# An antibody Fv against a bacterial MarR family protein

Target, a bacterial MarR family protein: MSMTKLAGAKPSTAKVAGEESRTVASANWTFMTNHTHVLLSLYRQPDQRLRDVAVAVGITERMVQRVVAELVEANYLMITKQGRCNRYTVNANLQLRHPLEKHHKIGELLDLLSLDPGDDQA

Starting Fv: VH: QVQLQQSGAELVRPGASVTLSCKASGYGFTIKSIHWVKQTPVHGLEWIGTIYLKFGNTAYNQKFKGKAILTAGKSSSTAYMELRSLTSEDSAVYYCTGKYGDYIYWGQGTLVTVSA VL: DVVMTQTPLSLPVSLGDQASISCRSSQSFDDELELNSIHWYLQKPGQSPNLLIYKLSNRASGVPDRFSGSGSGTDFTLKISRVEAEDLGVYFCSQVLFTPRTFGGGTKLEIK

The predicted pose of the binder on its target:
């Protein structure tokens, strides 16, 4: 069974998440920066571990930690303890930073990017 | 060298408001954020909130929401803190702090005395 | 809030003694991002606090090598290997990652 790697060795027990499109950022350019991707990941799942964010975004955990530190310094992200885990809160009412974008709030962008594929017709 | 210069001592009446300033200066200087800290004998050092100077966005300690209002000057080198509806509990030394590189700079402090 | 509890509140020492100041947090600091939020300050009489140790263990510019910081989890320590008269004042630990930022209650170093 393990020989099905070539092919279509996806039947199965293999984690599909290892092939997740979010790792594409390191191979090709994308429209959004690592700051946007980290922020989006934490916006969707506020109590995940940063190592899981690193997998989802396709960058090292050390780079995620650096991006998180920058987002906290700029007040886009707040961290609190909830039990034994960190909880991340996005300050969604803040404006985007680039002059071409600053008439919009970060929450508007993150909400748009959070839509499920089936919901984009609504 | 980098300096955070704070405004002078304030003697004010209960119920009034006061605005404190913190000006960042220095050669090659870029402070991104200014934090405000209250010091009293009873409570020690308490973080009030922060402002990111370039964009003016803030975060507050919930304890000080409504009491303190943080703003930034147009040059992105001066931060302001308004303290509203002053009571004797607001009498304290107030510091601003800012980071450049790995160093954290403190202003000299501003004494606010609220007295009837 | 992440509470930072310092002990002792007062630390009398003779010149040349080693001094050790404890800072204990109510929550664990486990990874580099969290541990890098731990800083120490010295406030000399009549002055504002000044940075002494940043990111857990790094001495600020101009701080002598007799000062060292360490720790993990909930326990952080500032050590002074040989106390000098210029070391008098109140030492504060802090954490600057979790909202609200919080400070220890201070440890007064006194020469006797």
């Amino acid at each position: 069974m393990s020989m099905t790697k070539l092919a279509g060795a996806k039947p199965s027990t293999a984690k599909v998440a290892g092939e997740e499109s979010r790792t594409v950022a390191s191979a090709n350019w994308t429209f959004m920066t690592n700051h946007t991707h980290v922020l989006l990941s934490l916006y969707r799942q506020p109590d995940q571990r940063l190592r899981d964010v690193a997998v989802a975004v396709g960058i090292t955990e050390r780079m995620v930690q650096r991006v998180v530190a920058e987002l906290v310094e700029a007040n886009y992200l707040m961290i609190t303890k909830q039990g034994r885990c960190n909880r991340y809160t996005v300050n969604a009412n803040l404006q985007l930073r680039h002059p071409l974008e600053k008439h919009h709030k970060i929450g508007e962008l993150l909400d748009l990017l959070s839509l499920d594929p089936g919901d984009d017709q609504a | 060298q980098v300096q955070l210069q704070q405004s002078g001592a304030e003697l004010v009446r209960p119920g009034a408001s006061v605005t404190l300033s913190c000006k960042a200066s220095g050669y090659g200087f870029t402070i991104k954020s200014i934090h405000w800290v209250k010091q009293t004998p009873v409570h020690g050092l308490e973080w009030i909130g922060t402002i990111y100077l370039k964009f003016g966005n803030t975060a507050y300690n919930q304890k000080f929401k409504g009491k303190a209002i943080l703003t930034a000057g147009k040059s992105s080198s001066t931060a302001y803190m308004e303290l509203r509806s002053l009571t004797s509990e607001d009498s304290a030394v107030y510091y601003c702090t800012g980071k450049y590189g790995d160093y954290i700079y403190w202003g000299q402090g501003t004494l606010v005395t609220v007295s009837a | 809030d992440v509470v930072m509890t310092q002990t002792p509140l007062s630390l009398p020492v003779s010149l040349g003694d080693q001094a050790s100041i404890s800072c204990r947090s109510s929550q664990s600091f486990d990874d580099e991002l969290e541990l890098n939020s731990i800083h120490w300050y010295l406030q000399k009489p009549g002055q504002s606090p000044n940075l002494l140790i940043y990111k857990l263990s790094n001495r600020a510019s101009g701080v002598p090598d007799r000062f060292s910081g360490s720790g993990s989890g909930t326990d952080f320590t500032l050590k002074i290997s040989r106390v000098e008269a210029e070391d008098l004042g109140v030492y504060f630990c802090s954490q600057v990652l979790f909202t609200p930022r919080t400070f220890g209650g201070g440890t007064k170093l006194e020469i006797k």

The site spans a helical face of the target, including Glu61, Arg62, Gln65 and Glu73, the strand from Met78 to Lys81, and loop residues such as Asn75 and Arg97. Numbering is sequential along each chain. Binder residues carry VH or VL, and all other numbered residues belong to the target. Every structure and binding effect here is computed, not measured.

## CDR-H2 at the end of the helix

Threonine in place of VH Tyr52 renders the binder more potent in the prediction. Tyrosine packs against Ala74 and hydrogen-bonds to Arg97, while threonine keeps only the packing. VH Ser33 also loses its hydrogen bond to the Glu73 backbone. These losses do not explain the gain, though a smaller side chain may sit more easily here. This variant becomes the running best.

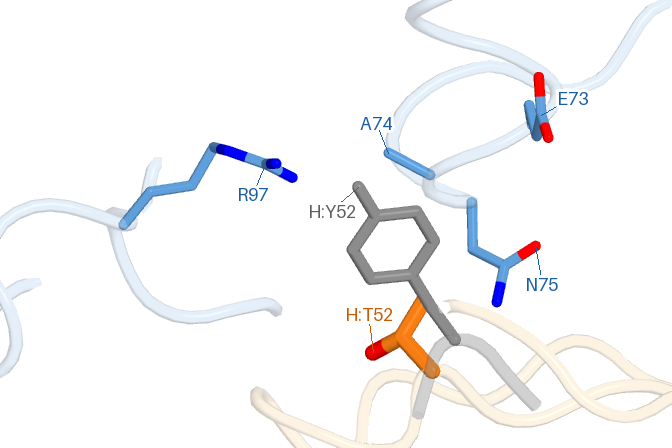
Threonine in place of VH Tyr52 near Ala74 and Arg97, with the old side chain gray, the new one orange and target residues blue. In every panel, a dashed line is a polar contact in that particular model; some don't hold up in repeat predictions, and the text doesn't count them.

## The VL loops along the helix and strand

The modeled complex suggests that phenylalanine in place of VL Leu33 leaves binding about level with the running best. Both side chains lie against Gln65 and Val68, and the ring trades Ala69 for Leu50. One nonpolar contact seems worth about as much as the other, and leucine stays.

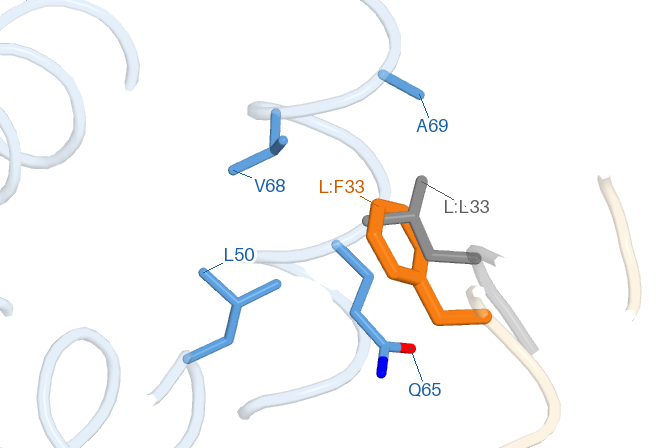
Phenylalanine in place of VL Leu33, with Leu50, Gln65, Val68 and Ala69.

The predicted outcome of tyrosine in place of VL Phe98 is a loss in target engagement. The ring still rests on Ile79, Thr80, Lys81 and Asn86, and tyrosine adds hydrogen bonds to the last two. However, VL Ser28 loses its bond to Lys81 and VL Glu34 its bond to Asn86. The hydroxyl may simply compete for partners that are already engaged. Phenylalanine is retained.

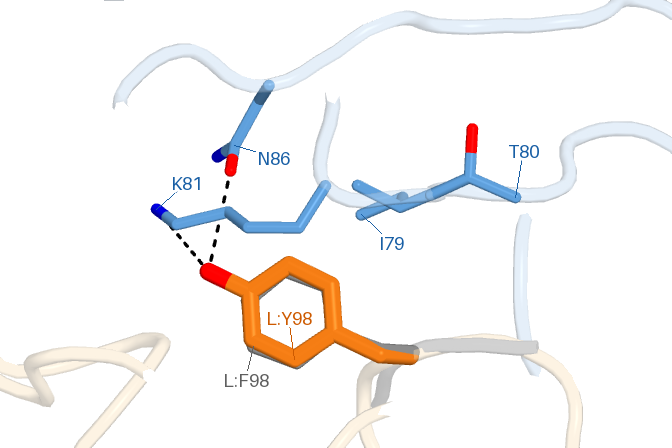
Tyrosine in place of VL Phe98, with Ile79, Thr80, Lys81 and Asn86.

With asparagine in place of VL Thr99, the computed interaction is reinforced. Either residue packs on Met78 and forms a backbone-to-backbone hydrogen bond with Ile79. The differences lie elsewhere: VL Asp31 gains a hydrogen bond to Gln65, and VL Ser28 loses its backbone bond to Lys81. That exchange offers no clear explanation. Asparagine joins the running best.

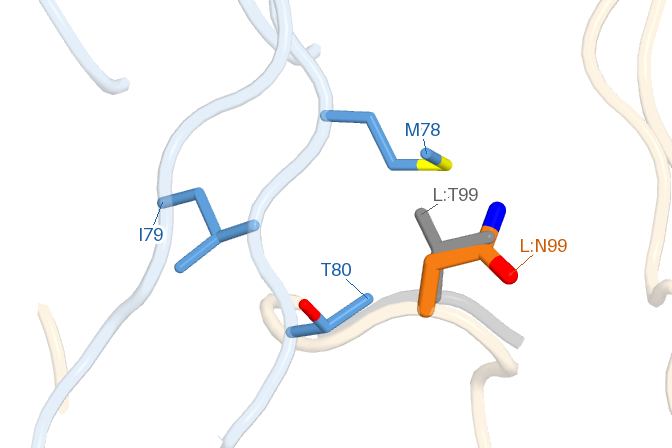
Asparagine in place of VL Thr99, with Met78, Ile79 and Thr80.

With lysine in place of VL Asn99, the target is expected to be bound far worse than by the running best. The Met78 and Ile79 contacts persist, VL Ser28 regains its bond to Lys81, and VL Asp31 stops packing on Gln65. Such modest shifts hardly account for the drop, so a long, positively charged side chain may itself be unsuitable. Asparagine stays.

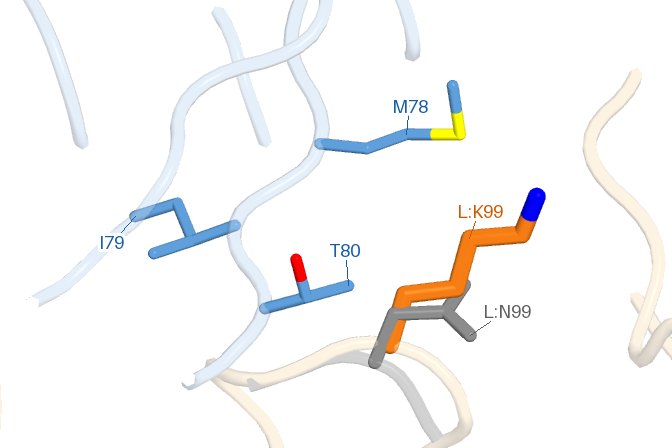
Lysine in place of VL Asn99, with Met78, Ile79 and Thr80.

Tyrosine in place of VL Asp31 has a favorable predicted effect on binding. Aspartate packs on and hydrogen-bonds to Gln65, but sits close to the like charge of Glu61. Tyrosine packs on both Gln65 and Leu50 and hydrogen-bonds to the Leu50 backbone, so it probably relieves repulsion while covering more surface.

Nearby, VL Ser28 and VL Glu32 gain backbone hydrogen bonds to Lys81 and Gln65 respectively, and VL Leu97 reaches Val72, while VL Phe98 loses contact with Asn86. Tyrosine is carried forward.

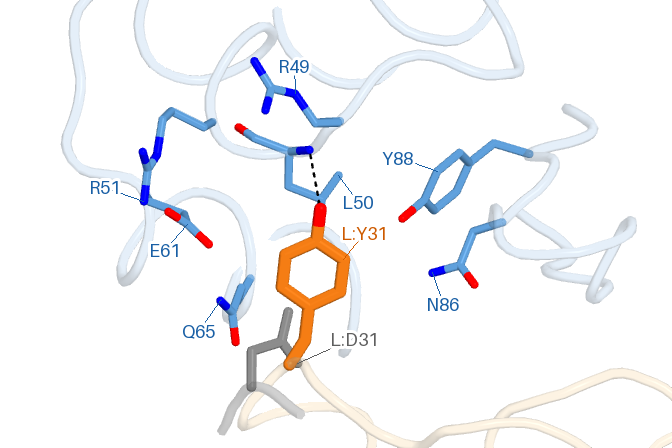
Tyrosine in place of VL Asp31, with Leu50, Glu61 and Gln65.

## CDR-H1 beside Glu73

Arginine in place of VH Ser33 makes the modeled binder much less potent. Serine only grazes Glu73, whereas arginine hydrogen-bonds to the backbones of Val72 and Glu73 and packs on Asn75. In exchange, VH Thr52 loses Ala74, and VH Asn57 and VH Ala59 both lose Asn75. The bulky side chain appears to push CDR-H2 off the target, and serine stays.

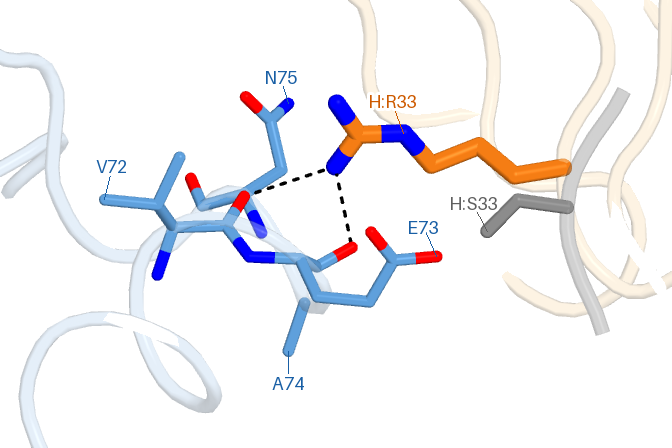
Arginine in place of VH Ser33, with Val72, Glu73, Ala74 and Asn75.

## CDR-L3 and CDR-L1 side chains

Modeling suggests that glutamate in place of VL Phe98 greatly loosens binding. In the running best, the ring packs on Ile79 and Lys81. The variant has no reliable pose, so its contacts cannot be described. Losing a nonpolar surface against the strand is a plausible cause, and the mutation is dropped.

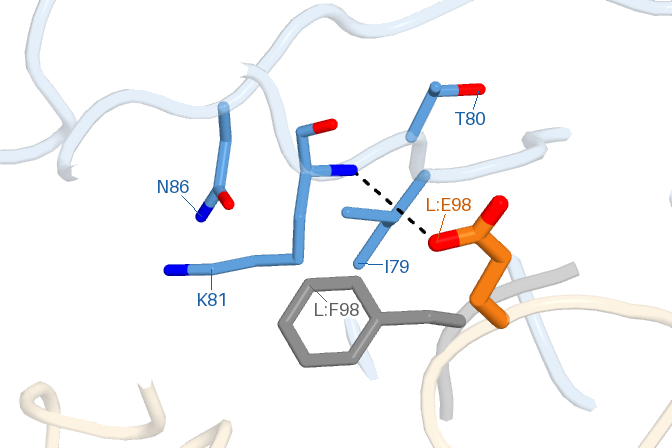
Glutamate in place of VL Phe98, with Ile79, Thr80, Lys81 and Asn86.

For phenylalanine in place of VL Glu32, the computed outcome is a large loss of engagement. Glutamate forms a salt bridge with Arg62 and a backbone hydrogen bond to Gln65. This variant also cannot be placed with confidence, but an uncharged ring cannot make the salt bridge, which suggests that the charge pair matters. Glutamate is kept.

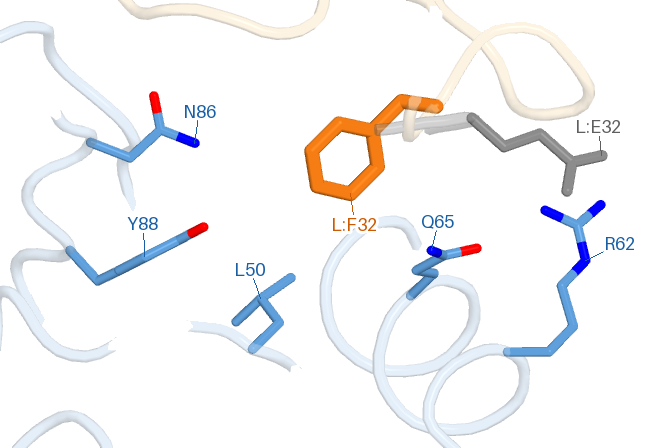
Phenylalanine in place of VL Glu32, with Leu50, Arg62 and Gln65.

With histidine in place of VL Asn99, the predicted interaction is essentially undisturbed. The Met78 packing and the backbone bond to Ile79 both remain. Since histidine fits, the position seems to have room for a ring, making lysine's charge or reach the likelier problem. Asparagine stays in the running best.

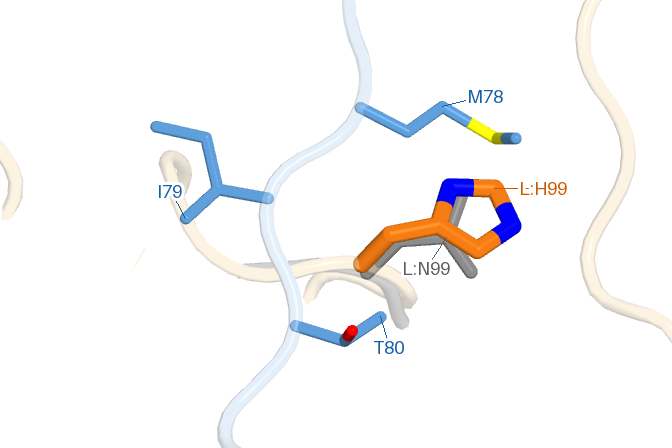
Histidine in place of VL Asn99, with Met78, Ile79 and Thr80.

## CDR-H2 beside Asn75

With arginine in place of VH Thr58, the target should be bound about as well as by the running best, according to the model. Both residues make only glancing contact with Asn75, so the added charge apparently finds no partner. Threonine is retained.

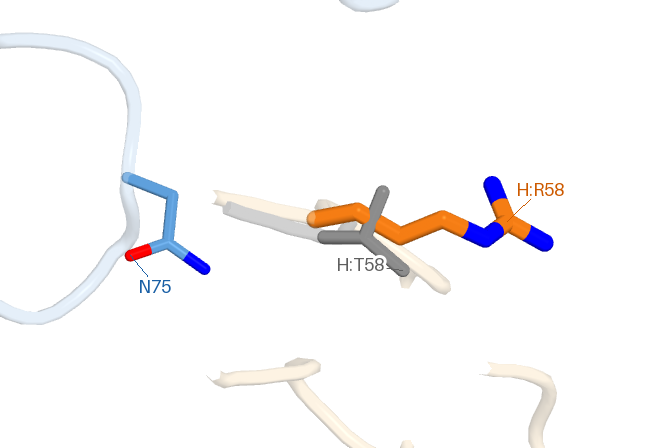
Arginine in place of VH Thr58, with Asn75.

## The VL leucines between helix and strand

Isoleucine in place of VL Leu97 has little computed effect on binding. Each isomer packs on Val72 and Ile79, a nonpolar patch that seems indifferent to where the side chain branches. Leucine stays.

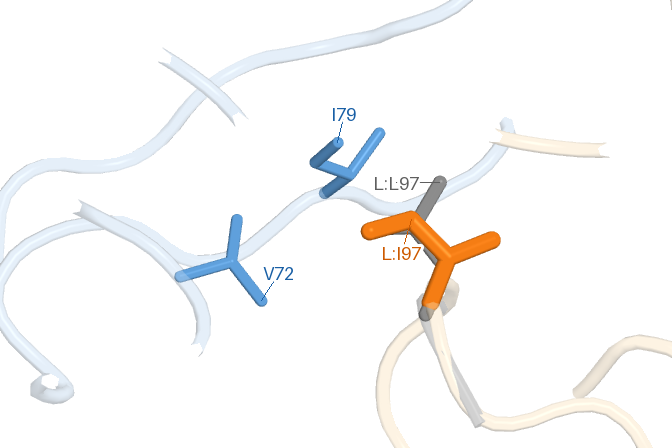
Isoleucine in place of VL Leu97, with Val72 and Ile79 and the old binder laid onto the new pose.

Glutamate in place of VL Leu33 renders the binder far less potent in the prediction. Leucine packs on Gln65 and Ala69 and hydrogen-bonds to Gln65 through its backbone, while glutamate keeps only the Gln65 packing. VL Tyr31 gains a hydrogen bond to Glu61, but VL Glu32 loses its bond to Gln65 and VL Leu97 leaves Val72. As phenylalanine is tolerated here, the helix face probably needs a hydrophobic partner. Leucine is kept.

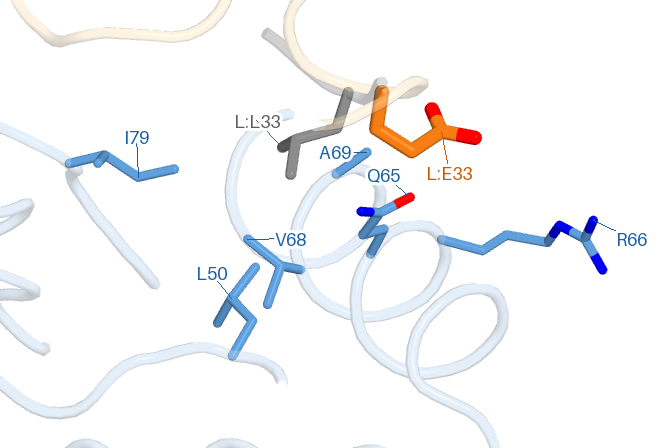
Glutamate in place of VL Leu33, with Gln65, Val68 and Ala69.

## CDR-H2 against Arg97

The modeled complex suggests that tyrosine in place of VH Phe55 scarcely changes binding. Either ring lies against Arg97, a common pairing for aromatic side chains, and the hydroxyl adds no contact. Phenylalanine remains.

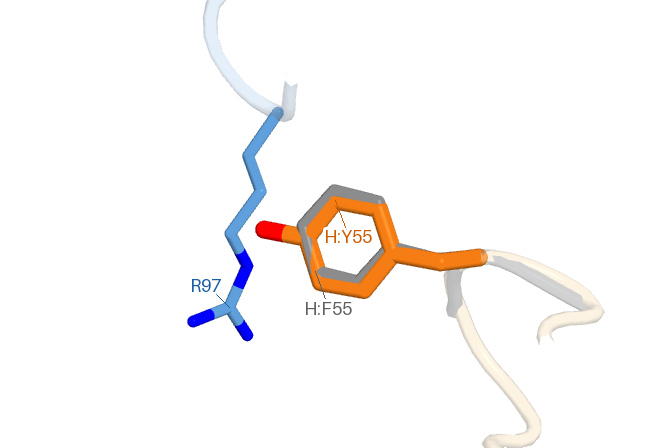
Tyrosine in place of VH Phe55, with Arg97.

## Charges on CDR-L1

The expected outcome of arginine in place of VL Tyr31 is a large loss of engagement. Arginine forms a salt bridge with Glu61 and still packs on Gln65, but gives up both the packing and the hydrogen bond at Leu50. VL Phe98 regains Asn86, while VL Glu32 loses its bond to Gln65 and VL Leu97 loses Val72. With both aspartate and arginine trailing tyrosine, reaching Leu50 appears to matter more than matching the charge of Glu61. Tyrosine stays.

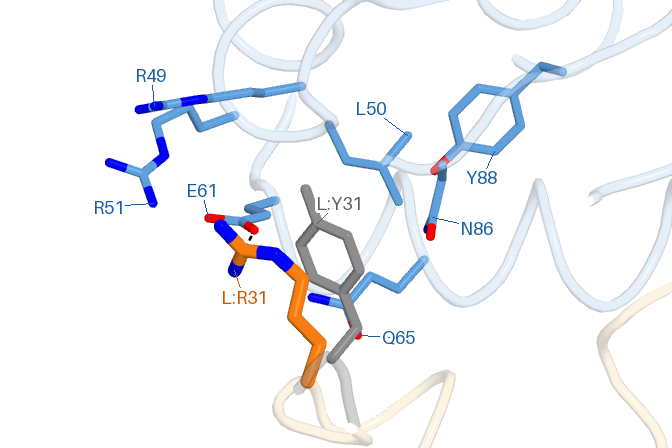
Arginine in place of VL Tyr31, with Leu50, Glu61 and Gln65.

With aspartate in place of VL Glu34, the computed interaction is about as strong as before. Glutamate makes a salt bridge with Lys81 and a hydrogen bond to Asn86, whereas the shorter aspartate merely brushes Asn86. Those bonds seem to contribute little on balance, perhaps because water competes for them. Glutamate is retained.

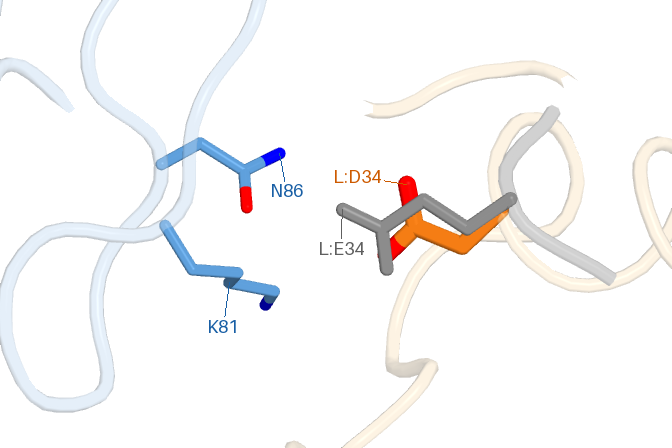
Aspartate in place of VL Glu34, with Lys81 and Asn86.

## The overall best and the target's preferences

The overall best combines VH Thr52, VL Tyr31 and VL Asn99. It is predicted to bind far better than the starting Fv, with a confidently modeled interface.

Final Fv: VH: QVQLQQSGAELVRPGASVTLSCKASGYGFTIKSIHWVKQTPVHGLEWIGTITLKFGNTAYNQKFKGKAILTAGKSSSTAYMELRSLTSEDSAVYYCTGKYGDYIYWGQGTLVTVSA VL: DVVMTQTPLSLPVSLGDQASISCRSSQSFDYELELNSIHWYLQKPGQSPNLLIYKLSNRASGVPDRFSGSGSGTDFTLKISRVEAEDLGVYFCSQVLFNPRTFGGGTKLEIK

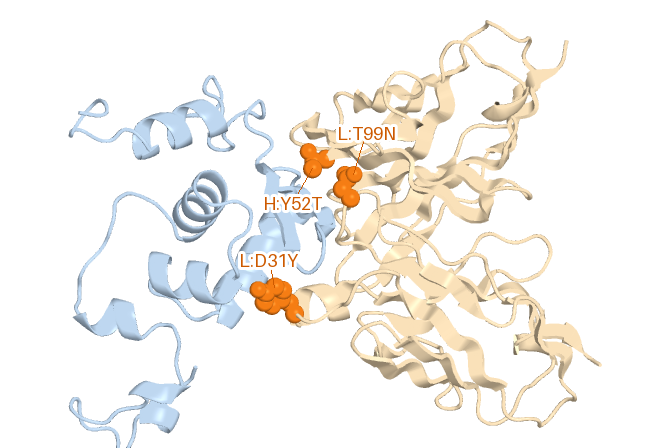
The final complex, with the target pale blue, the binder pale orange and the side chains that differ from the start as orange spheres.

Along the helical face, the predictions favor tyrosine at VL 31 reaching Leu50, glutamate at VL 32 paired with Arg62, and a hydrophobic residue at VL 33. Along the strand, they favor leucine or isoleucine at VL 97, phenylalanine at VL 98, and asparagine or histidine at VL 99, whose backbone pairs with Ile79.

On VH, they favor compact residues at 33 and 52 and accept either phenylalanine or tyrosine at 55. VH Asn57 contacts Asn75 and Leu94, and VH Lys99 pairs with Glu73, though neither is tested by mutation. VH 58 tolerates arginine, and VL 34 either acid.

The predictions disfavor charged side chains at VL 31, 33 and 98, lysine at VL 99, phenylalanine at VL 32 and arginine at VH 33. They also argue against adding a hydrogen bond or salt bridge at the cost of neighboring contacts, as tyrosine at VL 98 and arginine at VL 31 do.